# Designing a minibinder for Mini-ribonuclease 3

The target is Mini-ribonuclease 3 from Bacillota.

Target sequence: MKSYIIDRDDVRMLSPLVLAFVGDAVYHLFIRTYLVSRHREPVNMLHNRATDYVKAAAQSDTIHSIYQILTEEEMGIVKRGRNAKSGTVPKHADVGEYRYATGFEALLGYLFLTKRHERLLQILKASIAHKVND

Starting binder sequence: SEEEKEQAKKILEAGKEEGKSTLRKELEEIIEEYADDDEDKERARKYRDEEAKSWKDIINKLIEKLD

Predicted complex (target, then binder):
Amino acid sequence: MKSYIIDRDDVRMLSPLVLAFVGDAVYHLFIRTYLVSRHREPVNMLHNRATDYVKAAAQSDTIHSIYQILTEEEMGIVKRGRNAKSGTVPKHADVGEYRYATGFEALLGYLFLTKRHERLLQILKASIAHKVND
Amino acid sequence: SEEEKEQAKKILEAGKEEGKSTLRKELEEIIEEYADDDEDKERARKYRDEEAKSWKDIINKLIEKLD
Repeated sequence: MKSYIIDRDDVRMLSPLVLAFVGDAVYHLFIRTYLVSRHREPVNMLHNRATDYVKAAAQSDTIHSIYQILTEEEMGIVKRGRNAKSGTVPKHADVGEYRYATGFEALLGYLFLTKRHERLLQILKASIAHKVND
Repeated sequence: SEEEKEQAKKILEAGKEEGKSTLRKELEEIIEEYADDDEDKERARKYRDEEAKSWKDIINKLIEKLD
């Protein structure tokens, strides 16, 4: 009995900040893997490139660029993450950008925990395409 | 509440174990999509496998914060 069936409603009821924590980890891993796939630079230099994708301003731009492809369910998760009150906003962060970034990460965590693998990949690929083509 | 903590813990435990195999599959699709040749794919696969080792630790830290 090592695996549990994950119910969408149970995941939806998780704190949006818990969802965002998971989504943050997922996004960093995907972006770094993407960058390693595209660039032969040492890993420490790729961490610098990864910042351009994972910083709050970039995540905010990304979620705004893909809004039109989100379902109502997905938009609801984004709004919950955006509206979640974080205890600390980084000193240099725009509060609006930080809140939208949290919404984006909450969506990614939700899709991951509910095993929406194809959808998660679609969102991640759209995010990469947005950044590459801007 | 204690009930909410237990439910969150169960969900995260399932995501921790499922995520190991699922993340590798999802990351393979990224590698196949974006790497130019076999050398880039092999390098990216080594990176993926090293970073995936930390997934369980990352989720465990989140679970600990729920306590």

All structures and effects on binding described here come from computational prediction, not from laboratory measurement.

## The binder's loop and neighboring helices

The first candidate changes binder Ala35 to Tyr and Arg43 to Gln, and is predicted to bind far worse than the starting design, which remains the current lead. Ala35, in the loop between the binder's helices, rests against target Ser37. Arg43, in helix 2, hydrogen-bonds to the backbone of target Val36 and His39. The candidate has no reliable modelled pose, so crowding by tyrosine and the shorter reach of glutamine are only possible explanations.

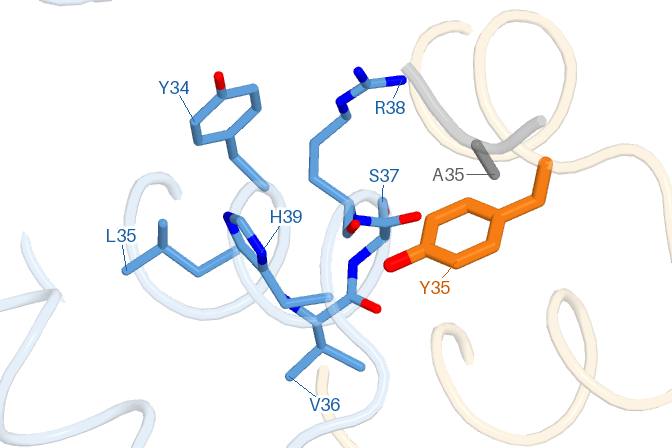
Binder Ala35 to Tyr, overlaid on the lead's pose near target Ser37 and Arg38, with the old side chain gray, the new one orange and target residues blue. Each close-up shows one of several predicted models, with close polar atoms joined by dashes; the description keeps to bonds found in a majority of the models.

Changing Glu18 to Lys and Leu23 to Gln, both in helix 1, is predicted to weaken binding greatly. In the lead, Glu18 grazes target Lys115, and Leu23 lies against target Leu29 and Phe112. No dependable pose emerges. The pair may put like charges together while forcing a polar amide into a hydrophobic patch.

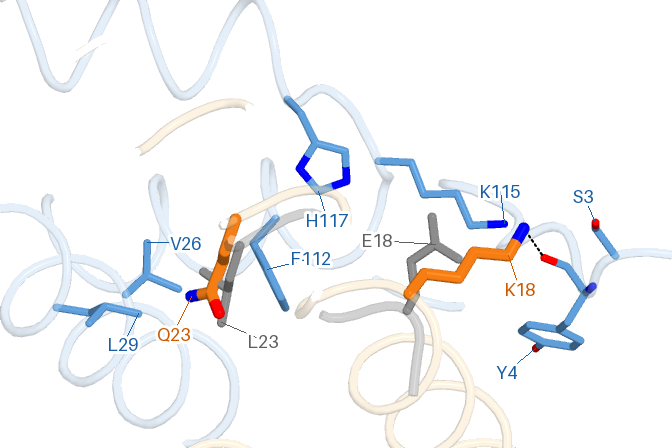
Binder Glu18 to Lys and Leu23 to Gln, near target Leu29, Phe112 and Lys115.

With Tyr34 to Arg and Tyr47 to Phe, predicted binding is severely impaired. Binder Tyr34, at the end of helix 1, meets the target's own Tyr34, Arg38 and Ile128. Binder Tyr47, in helix 2, covers target Arg32, Thr33, Val36 and Val43. The model cannot place this candidate with confidence. Trading a ring for a positive charge beside target Arg38 is the more drastic change, but this pair alone cannot assign blame.

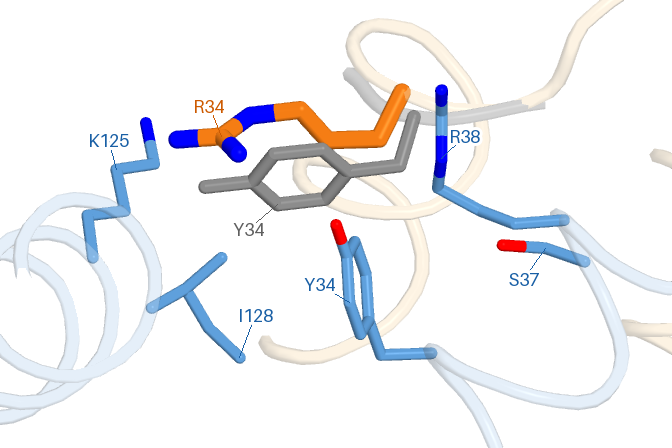
Binder Tyr34 to Arg, near target Tyr34, Arg38 and Ile128.

Introducing Leu23 to Phe and Tyr47 to Ala loosens the lead's predicted grip. Phe23 keeps the leucine's partners and adds target Val26 and Phe30, whereas Ala47 reaches only target Val36. Losing the broad ring at position 47 plausibly outweighs the added packing, though the phenylalanine could itself be a poor fit.

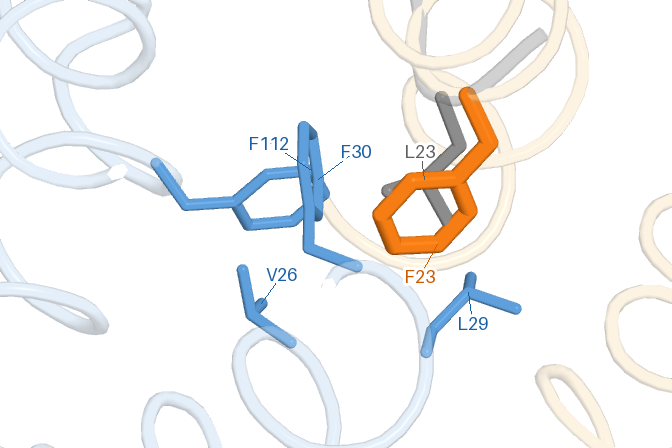
Binder Leu23 to Phe, among target Val26, Leu29, Phe30 and Phe112.

## The hydrophobic faces of the helices

Against the current lead, Ile11 to Leu with Asp36 to Glu is predicted to be worse. In helix 1, Ile11 contacts target Asp10, Val11 and Leu14; leucine, which branches farther from the backbone, misses Val11. In the loop, Glu36 retains the salt bridge to target Arg38. Binder Ile58 also loses target Phe21. Poorer packing is thus a likelier cause than the longer acid.

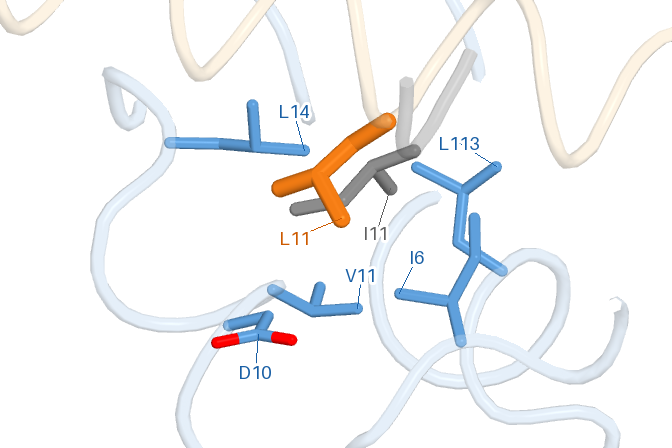
Binder Ile11 to Leu, near target Asp10, Val11 and Leu14.

The next candidate, Leu27 to Lys with Ile31 to Phe, is computed to bind much more weakly. Both sit in helix 1, where Leu27 lies across target Leu29, Phe30 and Thr33, and Ile31 also meets Thr33. The new pose is too uncertain to interpret, but burying a charge and inserting a bulky ring could each disrupt this close fit.

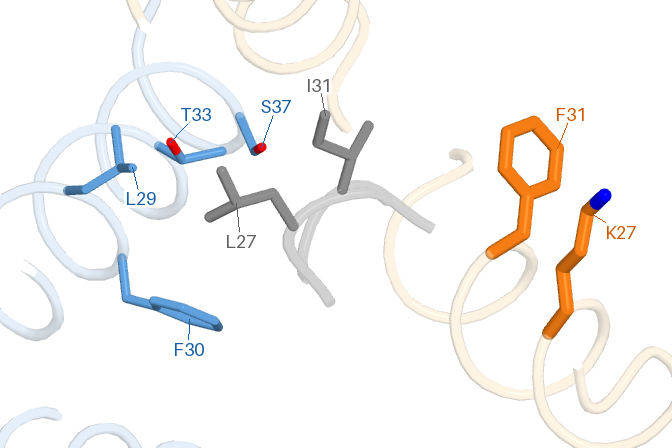
Binder Leu27 to Lys and Ile31 to Phe, overlaid on the lead's pose near target Leu29, Phe30 and Thr33.

Modelled binding is sharply impaired by Leu12 to Phe with Trp55 to Leu. Phe12, in helix 1, keeps target Val18 and adds Leu113. Leu55, in helix 2, still touches the tryptophan's partners, target Ala25, Val26 and Phe112, while binder Tyr47 loses target Thr33. These contacts do not explain so large a decline, although leucine may cover the same patch much less fully.

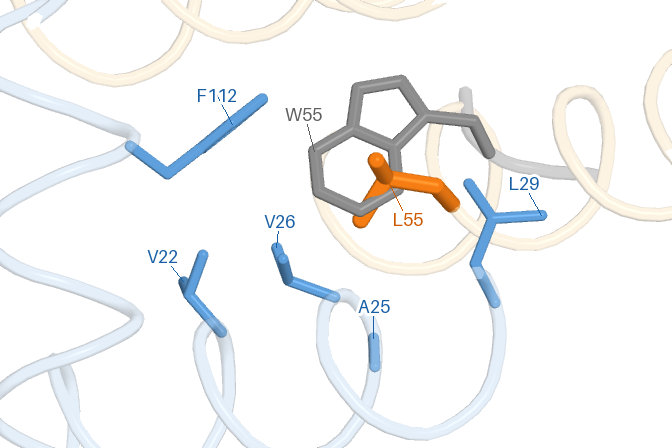
Binder Trp55 to Leu, near target Ala25, Val26 and Phe112.

Placing Ile11 to Tyr and Arg43 to Gln on the lead greatly loosens its predicted hold. No trustworthy pose results. Tyrosine may be too large for the isoleucine's site beside target Val11 and Leu14, and glutamine may miss the arginine's backbone partners. Gln43 has now appeared in two poorly placed candidates, which is suggestive but does not isolate it.

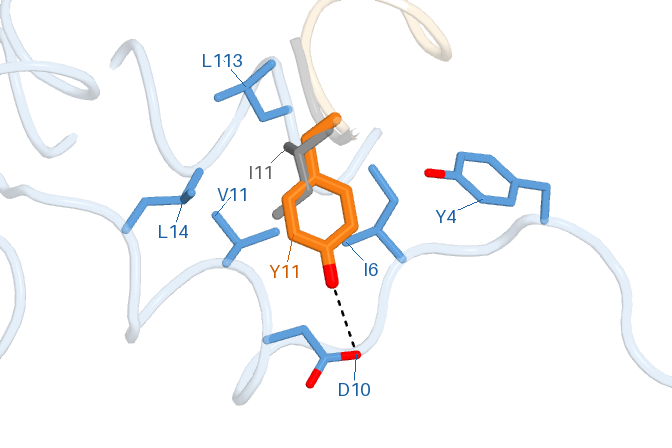
Binder Ile11 to Tyr, near target Asp10, Val11 and Leu14.

Leu27 to Met with Ile30 to Met is predicted to be far worse than the current lead. Along helix 1, Met27 keeps target Leu29 and Thr33 but loses Phe30. Met30 keeps target Phe30 and Tyr34, and exchanges Leu121 for Thr33. Hydrophobicity alone seems insufficient here: branched side chains may fill this surface better than flexible methionines.

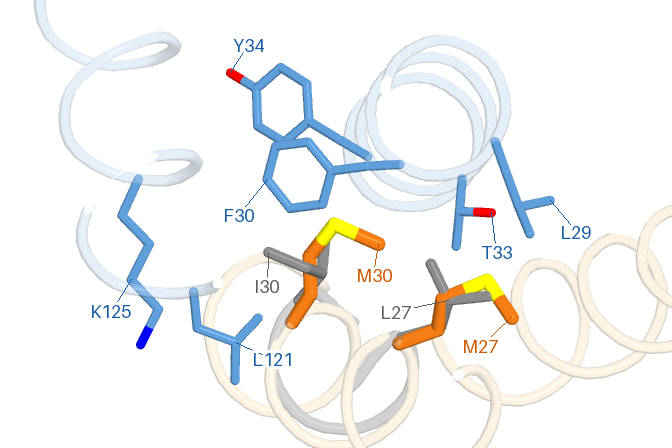
Binder Leu27 to Met and Ile30 to Met, near target Phe30, Thr33 and Leu121.

## The target loop around Arg40 and outlying contacts

Two mutations in helix 2, Arg43 to Trp and Leu62 to Trp, are predicted to weaken binding substantially. Trp43 still lies against target Arg40 but forfeits the backbone hydrogen bonds. Trp62 extends from target Phe21 to Val22 and Ala25, while binder Ile58 loses Phe21 and binder Leu23 loses target Phe112. The added bulk may displace existing packing, compounding the loss of polar contacts.

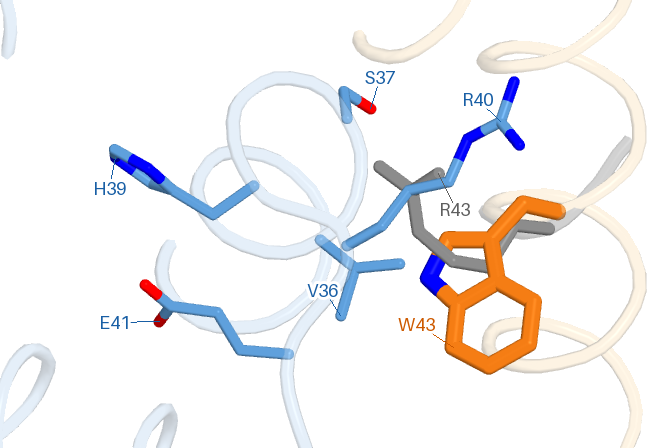
Binder Arg43 to Trp, near target Val36, His39 and Arg40.

With Arg24 to Ile and Asp40 to Leu, predicted binding is improved, and this candidate becomes the current lead. Position 24, in helix 1, has no persistent target contact with either side chain. In helix 2, Leu40 gives up a salt bridge to target Arg40 and instead nestles against it and Ser37. Binder Arg43 now hydrogen-bonds to the backbone of target His39, Arg40 and Glu41, and its charge no longer crowds that of Arg40. This rearrangement may explain the gain, though Ile24 could contribute indirectly.

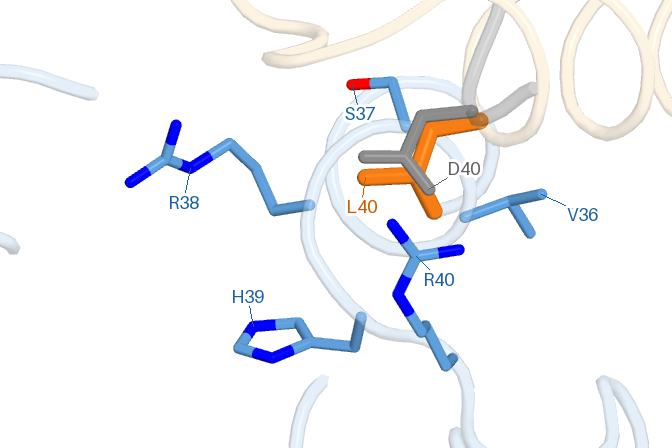
Binder Asp40 to Leu, near target Ser37 and Arg40.

Adding Glu26 to Gln and Leu66 to Val leaves the lead's predicted grip about the same, so neither is kept. In helix 1, Gln26 maintains the glutamate's packing with target Phe30, His117 and Leu121, and hydrogen-bonds to the His117 backbone. At the end of helix 2, Val66 loses only a glancing contact with target Val18. The charge at position 26 appears dispensable.

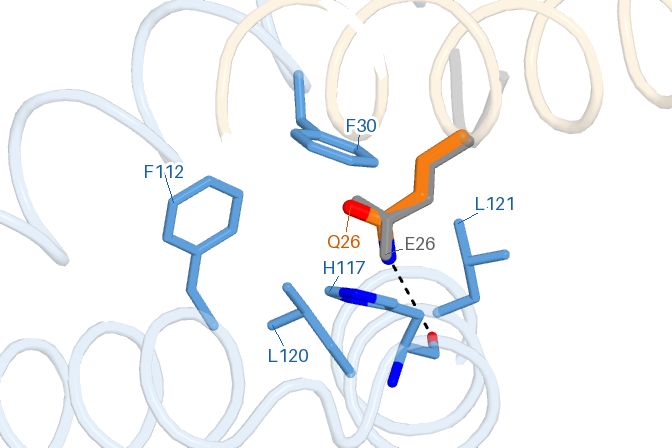
Binder Glu26 to Gln, near target Phe30, His117 and Leu121.

Relative to the current lead, Arg43 to Leu with Glu51 to Leu is predicted to be worse. Leu51, in helix 2, keeps target Leu29 and adds Arg32. Leu43 retains only target Val36, since its side chain cannot hydrogen-bond to the target loop. Glutamine, tryptophan and leucine at position 43 all accompany predicted losses, which points to arginine's long reach and multiple hydrogen-bond donors, although each came with another mutation.

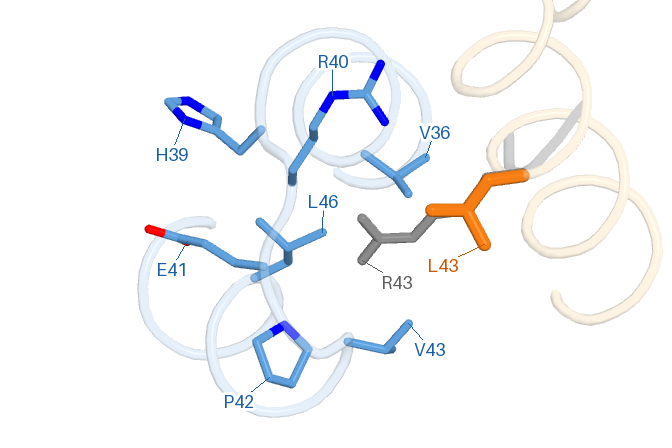
Binder Arg43 to Leu, near target Val36, His39, Arg40 and Glu41.

Asp36 to Glu with Lys65 to Met is predicted to strengthen binding, giving a new lead that also retains Ile24 and Leu40. Glu36 keeps the salt bridge to target Arg38, packs along that side chain and forms a backbone-to-backbone hydrogen bond with target Ser37. In helix 2, Met65 settles against target Phe21, which the lysine only brushed. Glu36 also appeared in a weaker candidate alongside Leu11, so its value may depend on context, or the gain may belong to Met65.

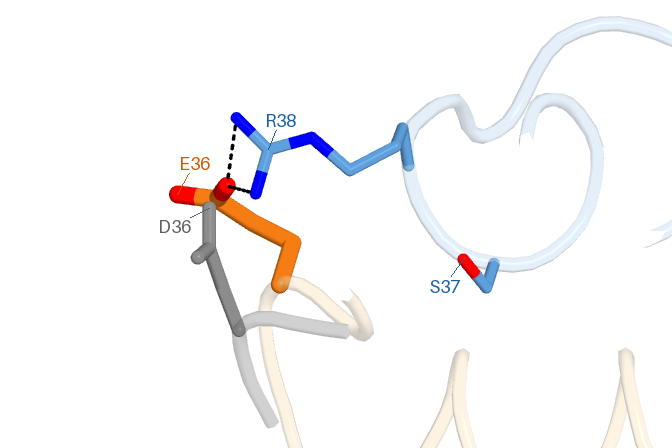
Binder Asp36 to Glu, beside target Ser37 and Arg38.

## Binder Tyr47 and the edges of the interface

Predicted binding is preserved under Gln7 to Arg with Tyr47 to Phe, and the lead stands. Early in helix 1, Arg7 replaces hydrogen bonds to target Tyr4 and Asp10 with simple packing against Asp10. Phe47 loses target Val43 and the hydrogen bond to target His47, but still covers Arg32, Thr33 and Val36. These hydrogen bonds may matter little, or a new salt bridge from binder Glu51 to target Arg32 may compensate.

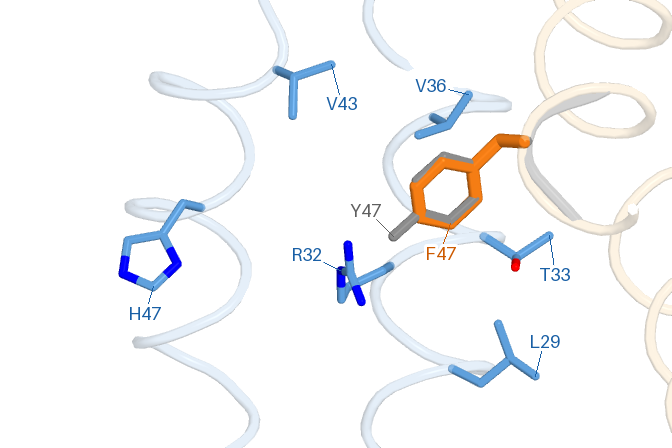
Binder Tyr47 to Phe, near target Arg32, Thr33, Val36 and His47.

Combining Thr22 to Ala with Tyr47 to Phe also leaves the modelled grip essentially unchanged. In helix 1, Ala22 only skims target Phe112 and His117, which the threonine contacts fully. Phe47 keeps all the tyrosine's partners except target His47. The tolerance of Phe47 suggests that Arg34 caused the earlier large decline, although the lead has changed since then.

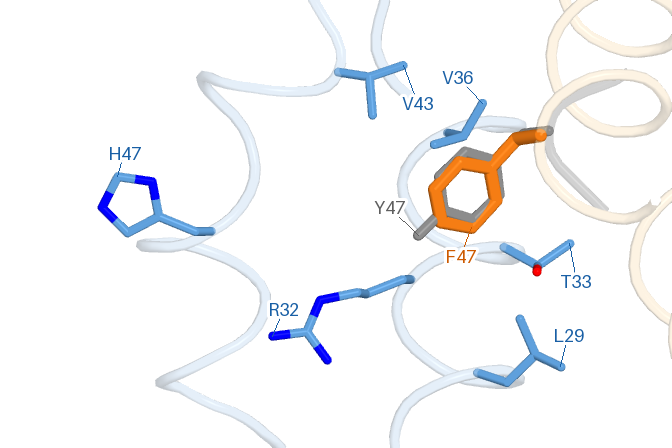
Binder Tyr47 to Phe, near target Thr33, Val36, Val43 and His47.

Glu18 to Thr with Glu36 to Arg is predicted to be equivalent to the current lead. Thr18 turns the lead's salt bridge to target Lys115 into a hydrogen bond. Arg36 brings a like charge close to target Arg38, yet packs against it, hydrogen-bonds to its backbone and keeps the backbone link to target Ser37. Neither salt bridge seems essential when other contacts replace it.

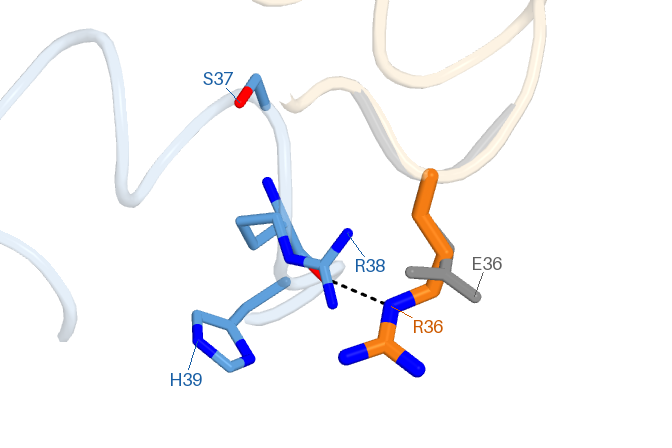
Binder Glu36 to Arg, near target Ser37, Arg38 and His39.

Tyr47 to Phe with Leu62 to Ala is computed to leave binding about the same, and is not adopted. Phe47 again keeps its packing apart from target His47, and Ala62 still reaches target Phe21. The ring at position 47 appears to matter more than its hydroxyl, while position 62 seems to need little bulk.

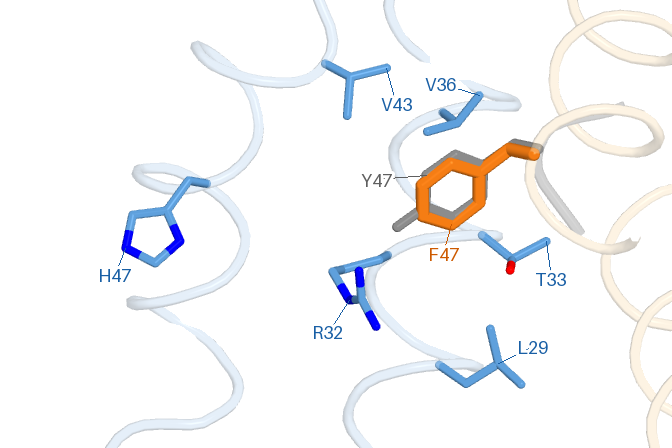
Binder Tyr47 to Phe, near target Arg32, Val36, Val43 and His47.

## The whole interface

The best design carries Arg24 to Ile, Asp36 to Glu, Asp40 to Leu and Lys65 to Met. It is predicted to bind better than the starting design, with a confidently modelled interface.

Final binder sequence: SEEEKEQAKKILEAGKEEGKSTLIKELEEIIEEYAEDDELKERARKYRDEEAKSWKDIINKLIEMLD

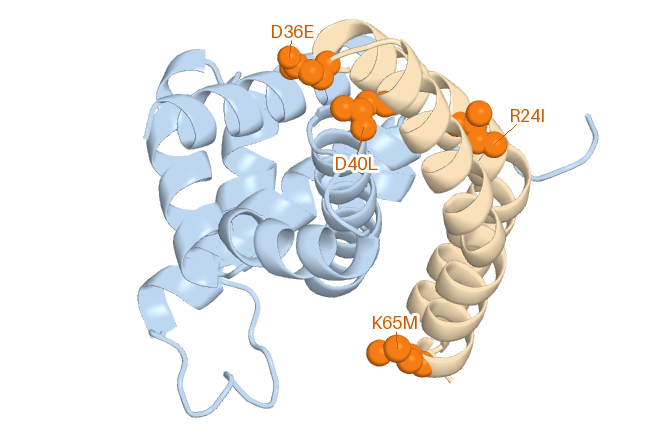
The final complex, with the target pale blue, the binder pale orange and side chains that differ from the start shown as orange spheres.

Because the mutations came in pairs, preferences at single positions are inferences. The predictions favor a closely fitted hydrophobic face: branched side chains at binder positions 23, 27 and 30 against target Val26, Leu29, Phe30 and Leu121, with Ile11 against target Val11 and Leu14. They also favor aromatic residues: binder Tyr34 by target Tyr34 and Ile128, tyrosine or phenylalanine at binder position 47 over target Thr33 and Val36, and binder Trp55 against target Phe112.

At the target's loop, the predictions favor binder Arg43 for backbone hydrogen bonds, Leu40 for packing, and a long side chain, glutamate or arginine, at position 36. Binder Met65 appears to suit target Phe21. Binder positions 7, 18, 22, 26, 62 and 66 each tolerate at least one substitution.

The predictions argue against replacing binder Arg43, stripping away the aromatic rings, putting polar, charged or more flexible side chains in the hydrophobic center, and adding large rings at positions 11, 35 or 62.